# Side-chain requirements of a nanobody against a Pusillimonas ferredoxin

The target was a ferredoxin from Pusillimonas, with the sequence: MAFVVTESCIACKYTDCVSVCPMECFFEGPNFMVINPDECIDCSICVGQCPVGAIVEASEIAPDQAHFVQLNRDLSHDPRWKRITQAKPPLPEHEVWAAAKNKLHLLKQQIET

The starting nanobody, numbered sequentially along the chain like the target, was: QVQLVQSGGGLVQAGGSLRLSCAASVRDGSVSWMGWYRQAPGKQRELVADIDDDGTASYADSGKGRFTISRDNAKNTVYLQMNRLKPEDTAVYYCHAWISGLYPLLAWGQGTQVTVSS

Predicted complex (target, then binder):
């Protein structure tokens, strides 16, 4: 089962996980990242790299996070979301949002211009 | 390109029931999951319930056992049946839908007020 980036990543985007992925299957948006489930080889190496525990195996996902399975698949194929292979600093407000729940409405899907 | 139109809501006494509806109008893409969040005055928006296109439902603890989410895929409409309402359920309820396609979109409805009086 592929790994999935869940709600804890929204508005934080720590990116510690991207550099350890042997398949480079992470894609970034403005305030979130996703895993392409078709490229993931289930190695689990990324799980321990996330400071907020955002990455879980799809078979272990909590029911209230289950919609992130489809969200990861869809956004990893969105042309506006680009592959990310090198870690970046987290978003400026990451400390405000690191422990927050119910963040789905904060999701930004494209860079505003 | 996507509109979520909510109906239902209003004022009810504690112990009463309400049914919320939300219809999605989509030109491009397909509706995946749908659901409801709510936001009480001075609080953050919180999940209430979600339902996938195959009918699998998930509920937050606050309404579990009292709320039932259901869906009519032919109409792209989601319903929230709220029973045994409490004053704590007073909030603006927002429907949402995930629209799959080349450019996926998380769409939100305009919100509907639910007020539960003691």
């Amino acid at each position: 089962m592929a790994f999935v980036v869940t709600e804890s990543c929204i508005a934080c985007k720590y990116t510690d996980c991207v550099s350890v992925c042997p398949m480079e299957c992470f894609f970034e948006g403005p305030n979130f990242m996703v895993i392409n489930p078709d490229e993931c080889i289930d190695c689990s190496i990324c799980v321990g790299q996330c400071p907020v525990g955002a990455i879980v195996e799809a078979s272990e996902i909590a029911p209230d996070q289950a919609h992130f399975v489809q969200l990861n698949r869809d956004l990893s194929h969105d042309p506006r979301w680009k592959r990310i292979t090198q870690a970046k600093p987290p978003l400026p407000e990451h400390e405000v949002w690191a422990a927050a729940k119910n963040k789905l409405h904060l999701l930004k899907q494209q860079i505003e211009t | 390109q996507v509109q979520l139109v909510q109906s239902g809501g209003g004022l009810v006494q504690a112990g009463g029931s309400l049914r919320l509806s939300c219809a999605a109008s989509v030109r491009d893409g397909s509706v995946s999951w749908m659901g409801w969040y709510r936001q009480a005055p001075g609080k953050q928006r919180e999940l209430v319930a979600d339902i996938d296109d195959d009918g699998t439902a998930s509920y937050a603890d606050s309404g579990k056992g009292r709320f039932t989410i259901s869906r009519d895929n032919a109409k792209n409409t989601v319903y929230l049946q709220m029973n045994r309402l409490k004053p704590e359920d007073t909030a603006v309820y927002y429907c949402h839908a995930w629209i799959s396609g080349l450019y996926p979109l998380l769409a939100w409805g305009q919100g509907t007020q639910v007020t539960v009086s003691s």

Every structure and every effect on binding reported here came from computation, not from experiment.

## CDR2 and the CDR3 contacts with target Asp74 and Leu104

The first variant was Ser58Tyr + Trp98His. The binder's Ser58, in CDR2, only grazed target Pro63 and Asp64, whereas its Trp98, in CDR3, lay against target Leu71, Asp74 and Leu75 and hydrogen-bonded to Asp74. Our model estimated that the pair greatly diminished binding, and the starting design remained the incumbent. No reliable complex emerged. Histidine may have been too small and polar to cover the leucines, although the replacements were not tested apart.

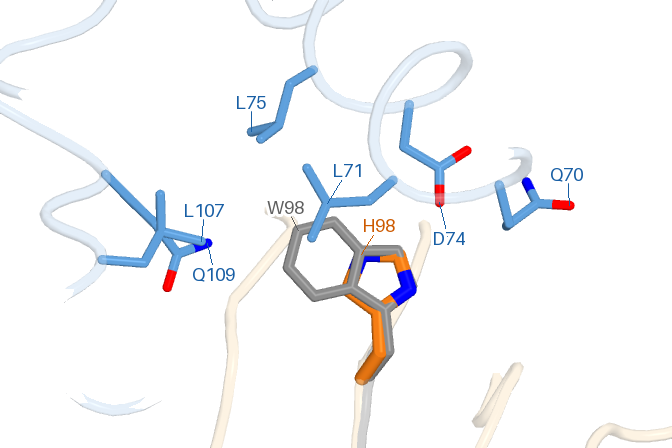
Trp98His overlaid on the earlier design's pose, with the old side chain in gray, the new in orange, and target residues including Leu71, Asp74 and Leu75 in blue. The close-ups each come from a single predicted structure, whose polar contacts are dashed; the text goes by what most predictions agree on, which may be fewer bonds.

Asp50Gln + Asp53Ser altered CDR2, where Asp50 hydrogen-bonded to target His67 and Asp53 had no lasting contact. Given both, the binder was predicted to bind better, and it became the incumbent. Gln50 kept the hydrogen bond and also packed against His67, while Ser53 made no steady contact. The binder's Trp33 left target Gln70 and Leu71 for Leu104 and a hydrogen bond to the His67 backbone. Glutamine's longer reach may have helped, as may shedding negative charge near target Asp64.

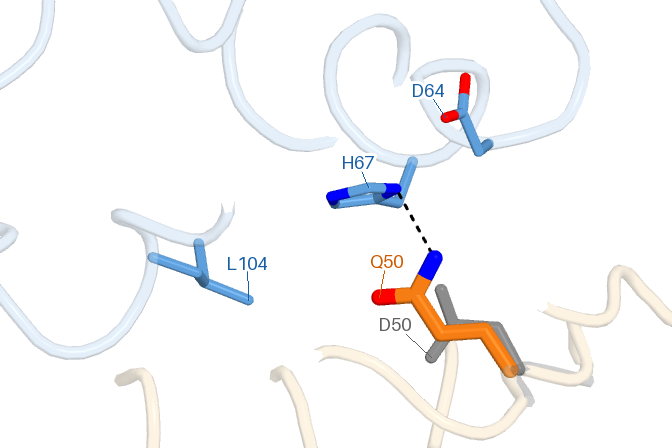
Asp50Gln with target Asp64, His67 and Leu104.

Leu106Glu replaced a CDR3 residue that rested on target Leu104 and bonded through its backbone to target Gln109. What it produced was far weaker predicted binding, with no dependable pose. A carboxylate is costly to bury against a leucine, which was the likely difficulty.

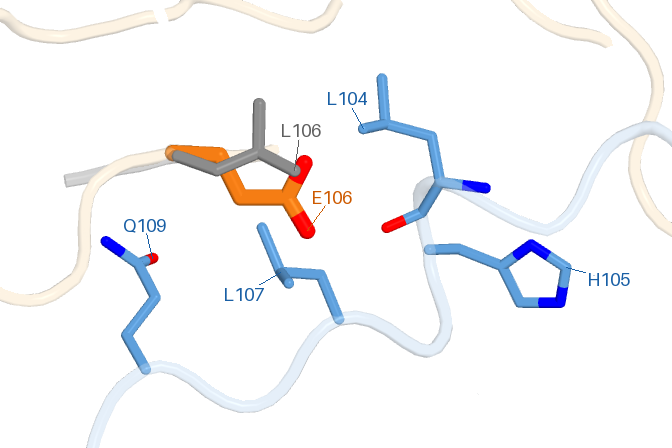
Leu106Glu overlaid on the earlier pose, near target Leu104, His105, Leu107 and Gln109.

Leu102Phe + Leu106Arg changed that leucine again, together with the CDR3 leucine lying against target Pro79. The model estimated a steep loss of binding and could not place the binder with confidence. The positive arginine plausibly suited the nonpolar site no better than glutamate had, though Phe102 could not yet be excluded as a cause.

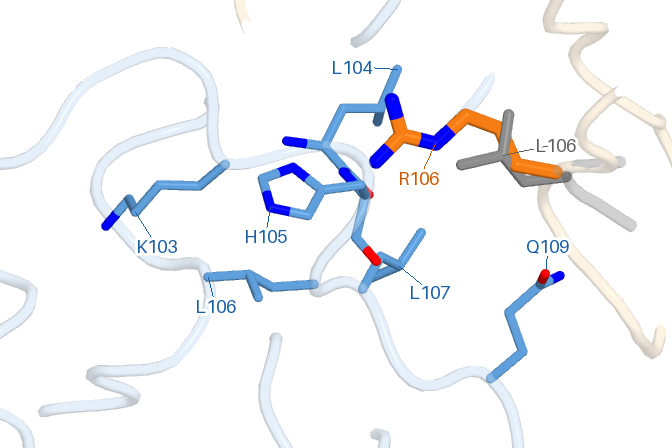
Leu106Arg overlaid on the earlier pose, near target Leu104, Leu107 and Gln109.

Asp54Glu + Ser58Tyr combined a CDR2 position lacking steady contact with the serine at the edge of target Pro63 and Asp64. With these replacements the binder was expected to bind better, and it took over as incumbent. Glu54 made no stable contact, but Tyr58 packed on both target residues. Aromatic rings sit well against proline, so tyrosine was the likelier contributor. Its presence here also suggested that Trp98His had caused the first variant's loss.

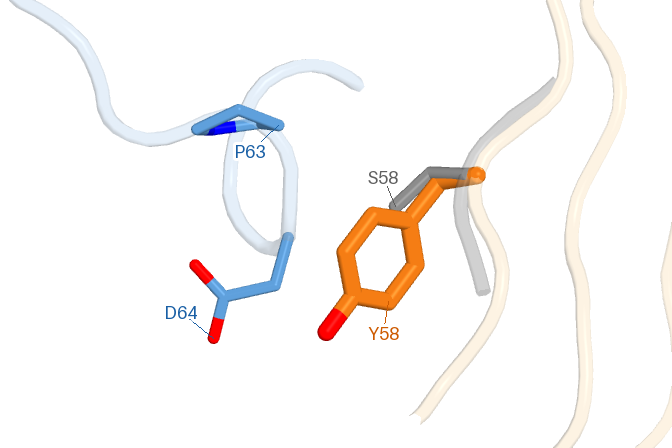
Ser58Tyr with target Pro63 and Asp64.

Leu106Asp put a short acid in place of the binder's leucine on target Leu104. The result was much weaker computed binding. Asp106 hydrogen-bonded to target Gln109, as did the backbone of the binder's Leu105, but position 106 no longer packed on Leu104. The binder's Trp33 also lost its bond to the target His67 backbone and its contact with Leu104, and its Tyr37 stopped packing on target Asn102. Polar bonds apparently could not make up for the lost nonpolar contact.

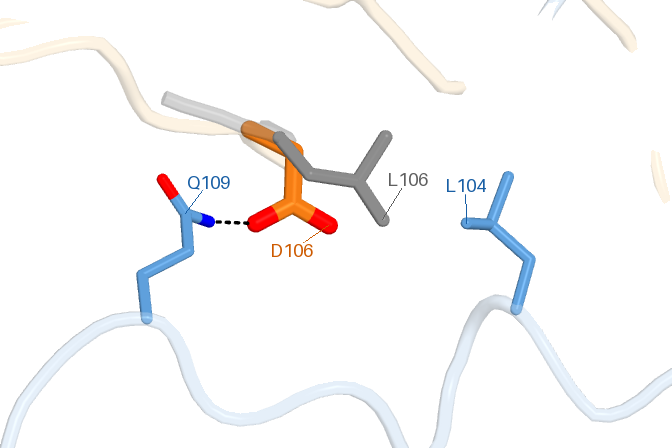
Leu106Asp with target Leu104 and Gln109.

Ser100Asp + Leu106Val shortened the same leucine and replaced the CDR3 serine that hydrogen-bonded to target Asp74. Our model estimated that binding fell sharply, and it found no trustworthy pose. Asp100 would probably repel Asp74, and valine might fall short of target Leu104; either could have been responsible.

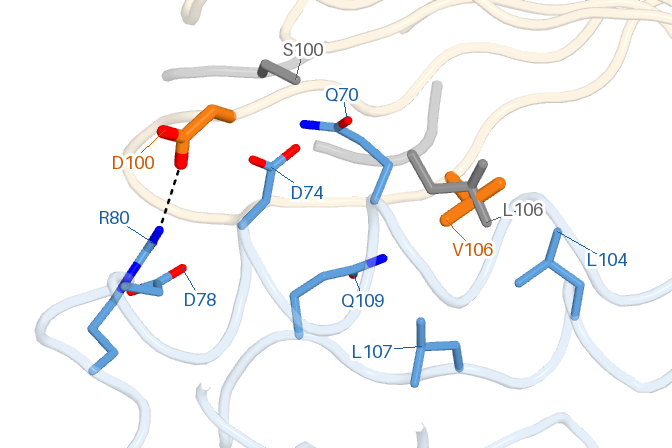
Ser100Asp + Leu106Val with target residues including Asp74, Asp78, Leu104 and Gln109.

## The surface around target His67 and Leu71

His96Trp enlarged a CDR3 residue that had only brushed target Leu104. Given tryptophan, the binder was predicted to bind better, and this variant became the incumbent. Trp96 packed on both His67 and Leu104 of the target, suggesting that the indole filled space histidine had left open. Its neighbours adjusted: Trp33 gave up target Leu104 and the His67 backbone bond but reached Ala66, Gln50 bonded to the target Asp64 backbone, and the binder's Leu106 gained target Leu107.

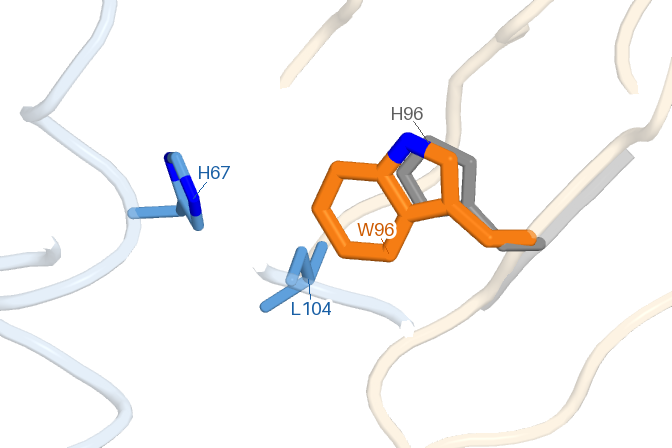
His96Trp with target His67 and Leu104.

Trp33Gln removed the CDR1 ring that now lay on target Ala66 and His67. What followed was weaker predicted binding. Gln33 packed only on His67, and the binder's Gln50 lost its bond to the target Asp64 backbone. A slender, polar side chain probably covered this helical surface less fully.

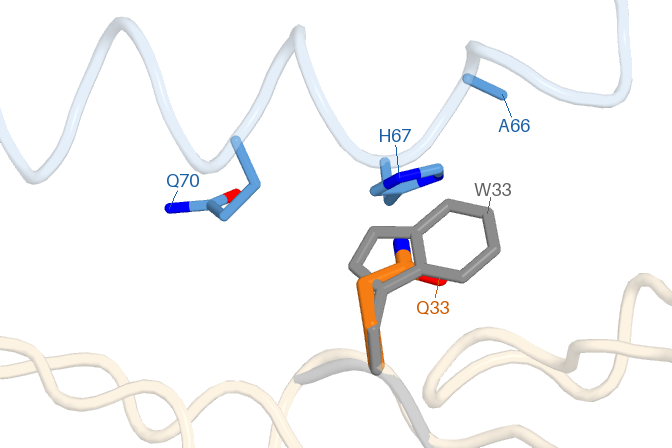
Trp33Gln with target Ala66, His67 and Gln70.

Trp98Tyr + Pro104Leu changed two CDR3 residues. Trp98 bonded to target Asp74 and packed on Leu71, Asp74, Leu75 and, by now, Gln109; Pro104 lay on target Asp74, Leu75 and Asp78, with a backbone bond to Gln109. The model estimated that the pair greatly diminished binding. Tyr98 hydrogen-bonded to Asp74 and to the backbone of target Gln70 and Leu71, packing on the latter residues but leaving Leu75 and Gln109. The new leucine kept the backbone bond and met Leu71 and Leu75, but left both aspartates. The binder's Gln50 also lost its bond to target His67. Losing the indole's breadth, the proline's rigidity, or both may have unsettled the loop.

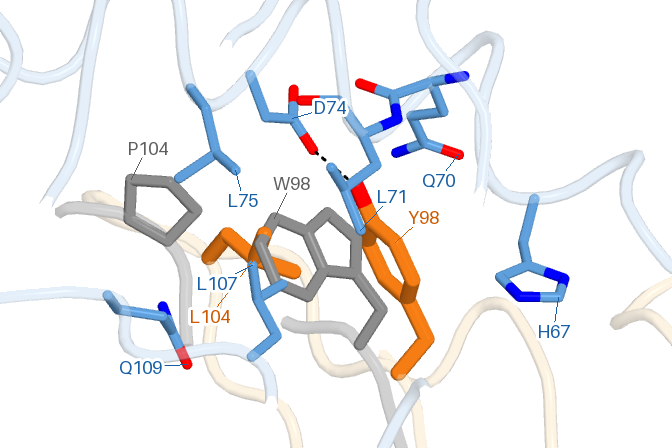
Trp98Tyr + Pro104Leu with target residues including Gln70, Leu71, Asp74 and Leu75.

Trp33Leu placed an aliphatic side chain where the indole met target Ala66 and His67. So altered, the binder was expected to bind worse. Leu33 touched target His67 and Gln70 but not Ala66, and Gln50 again lost its bond to the Asp64 backbone. Since glutamine and leucine both fell short, the ring's size and shape seemed to matter more than hydrophobicity alone.

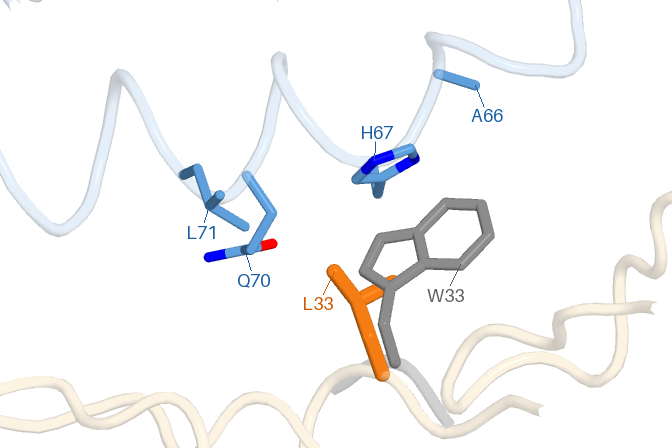
Trp33Leu with target Ala66, His67, Gln70 and Leu71.

Gln50Thr + Trp98Phe replaced the glutamine bonded to target His67 and the Asp64 backbone, along with the tryptophan spanning target Leu71, Asp74, Leu75 and Gln109. The combination produced weaker modelled binding. Thr50 scarcely reached His67. Phe98 packed on target Gln70, Leu71 and Asp74, but missed Leu75 and Gln109 and had no donor for Asp74. Both positions had lost reach and hydrogen bonding, so either could explain the decline.

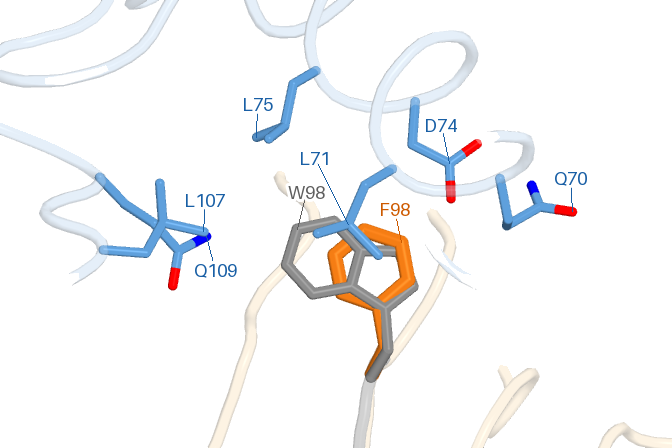
Trp98Phe with target residues including Gln70, Leu71, Asp74 and Leu75.

## The contacts near target Pro63 and Pro79, and their neighbours

Tyr58His exchanged the binder's ring on target Pro63 and Asp64 for a smaller one. Our model estimated that binding was essentially unchanged, and the incumbent was retained. His58 packed on the same residues, suggesting that a flat ring sufficed without tyrosine's hydroxyl.

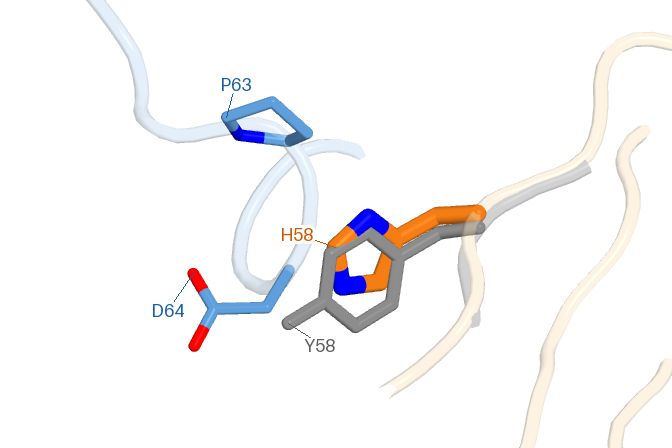
Tyr58His with target Pro63 and Asp64.

Leu102Phe, this time alone, altered the binder's contact with target Pro79. Given phenylalanine, the binder was predicted to bind about as before, so the replacement was not kept. Phe102 still lay on Pro79 and found no new partner. This tolerance pointed to arginine as the main liability in Leu102Phe + Leu106Arg.

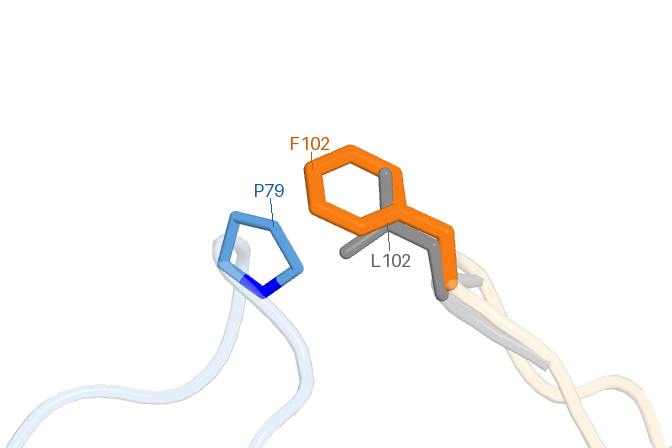
Leu102Phe with target Pro79.

Trp33Lys + Leu106Trp replaced the ring on target Ala66 and His67 and the leucine on target Leu104 and Leu107. What resulted was far weaker predicted binding and no credible pose. Lysine removed a ring that had already resisted substitution, while tryptophan may have crowded the target leucines; their shares could not be separated.

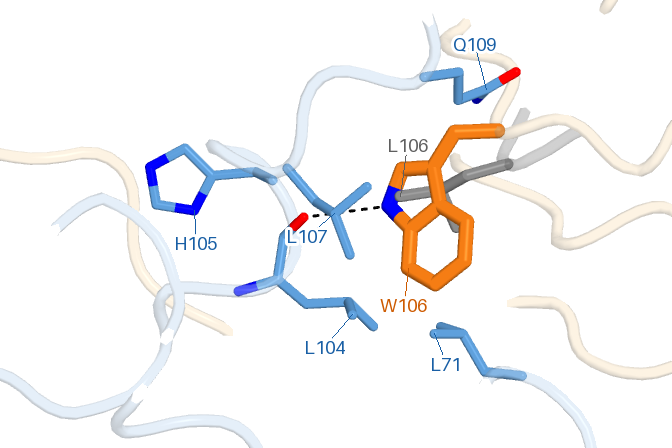
Leu106Trp with target residues including Leu104, His105, Leu107 and Gln109.

Tyr58Asn + Pro104Lys removed the ring on target Pro63 and Asp64 and the proline on target Asp74, Leu75 and Asp78. The model estimated that binding diminished. Asn58 retained only Pro63. Lys104 kept the backbone bond to target Gln109 and packed on Asp74, His77 and Asp78, but left Leu75 and formed no salt bridge. The binder's Leu102 and Tyr103 lost their packing on target Pro79, and Tyr103 also on Arg80. Proline may therefore have been holding the CDR3 tip in place, although the smaller contact at position 58 could also have counted.

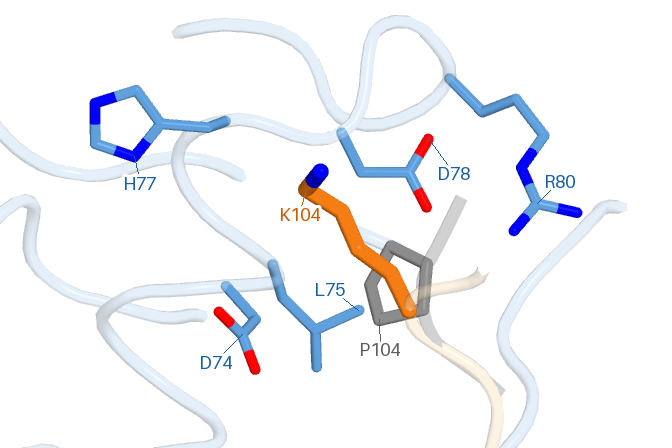
Pro104Lys with target Asp74, Leu75, His77, Asp78 and Arg80.

Leu102Met put a more flexible chain at the binder's contact with target Pro79. With methionine, the binder was expected to bind much as before, and the incumbent stood. Met102 only skimmed target His77, Asp78 and Pro79, implying that close packing here contributed little.

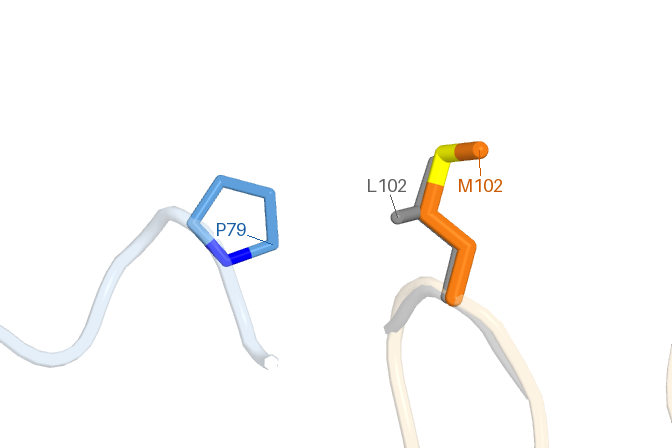
Leu102Met with target Pro79.

Trp98Tyr + Leu102Tyr replaced the tryptophan over target Leu71, Asp74, Leu75 and Gln109, and the leucine on target Pro79. This produced weaker computed binding. Tyr98 again shifted toward target Gln70 and Leu71, bonding to their backbone and to Asp74, while Tyr102 had no persistent contact. The binder also lost the bonds from Ser100 to target Asp74 and from Gln50 to the Asp64 backbone, and Tyr37 left target Leu104. Because position 102 had been permissive, the missing indole was the likelier cause.

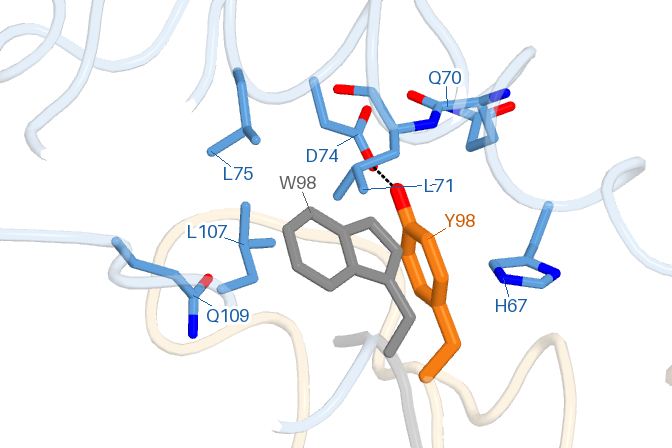
Trp98Tyr with target residues including Gln70, Leu71, Asp74 and Leu75.

Tyr58Trp + Leu102Val enlarged the ring on target Pro63 and Asp64 and shortened the side chain on target Pro79. Our model estimated no appreciable change in binding, and neither replacement was kept. Both new residues preserved those contacts, consistent with tolerant sites. Gln50 lost its bond to the Asp64 backbone, so that bond alone probably did not explain the earlier declines it had accompanied.

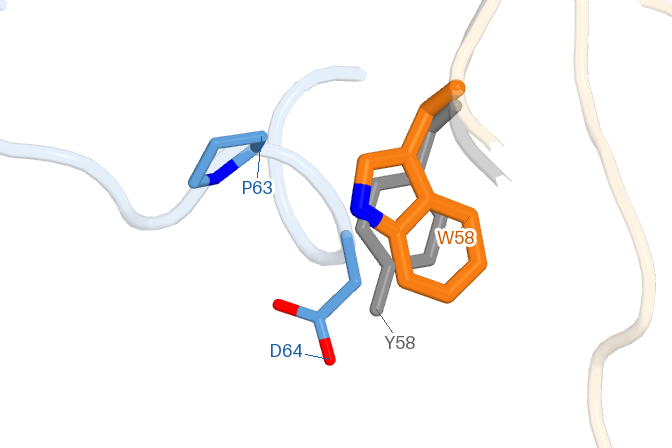
Tyr58Trp with target Pro63 and Asp64.

## The interface as a whole

The best design carried Asp50Gln + Asp53Ser + Asp54Glu + Ser58Tyr + His96Trp. It had a confidently modelled interface and was predicted to bind far better than the starting nanobody.

Its sequence was: QVQLVQSGGGLVQAGGSLRLSCAASVRDGSVSWMGWYRQAPGKQRELVAQIDSEGTAYYADSGKGRFTISRDNAKNTVYLQMNRLKPEDTAVYYCWAWISGLYPLLAWGQGTQVTVSS

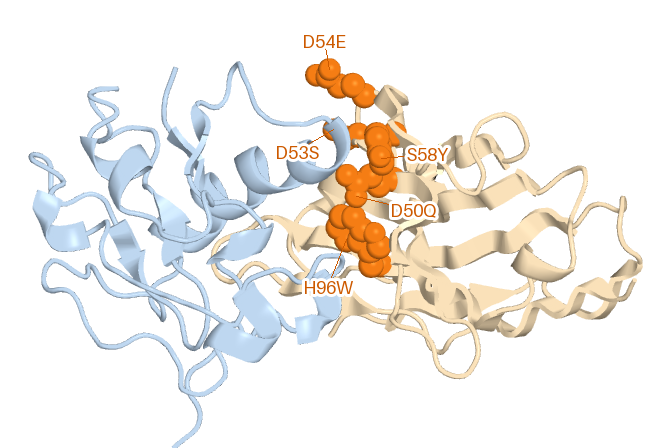
The final complex, with the target in pale blue, the binder in pale orange, and side chains that differ from the start as orange spheres.

The predictions favored broad aromatic side chains along the target's helices: Trp33 on Ala66 and His67, Trp96 between His67 and Leu104, and Trp98 across Leu71 and Leu75 with a hydrogen bond to Asp74. The evidence was direct at binder positions 33 and 96, but came only from paired replacements at 98. Paired replacements likewise supported a long, neutral hydrogen-bonding residue at 50 for target His67, a small donor at 100 for Asp74, and proline at 104.

At binder position 106 the predictions favored leucine against target Leu104 and Leu107, with its backbone bonded to Gln109; every variant that altered it was computed to bind far worse. Position 58 accepted tyrosine, histidine or tryptophan against target Pro63, and position 102 accepted several nonpolar residues near Pro79. The framework residues Tyr37, Arg45, Leu47 and Trp108 contacted target Asn102, Leu104 and His105, but were never varied.

The changes to avoid, on these predictions, were charge at binder position 106 and smaller side chains at 33 and 98, and, less certainly, an acid facing target Asp74 or the loss of the CDR3 proline. Extra hydrogen bonds did not appear to compensate for lost packing on the target's leucines.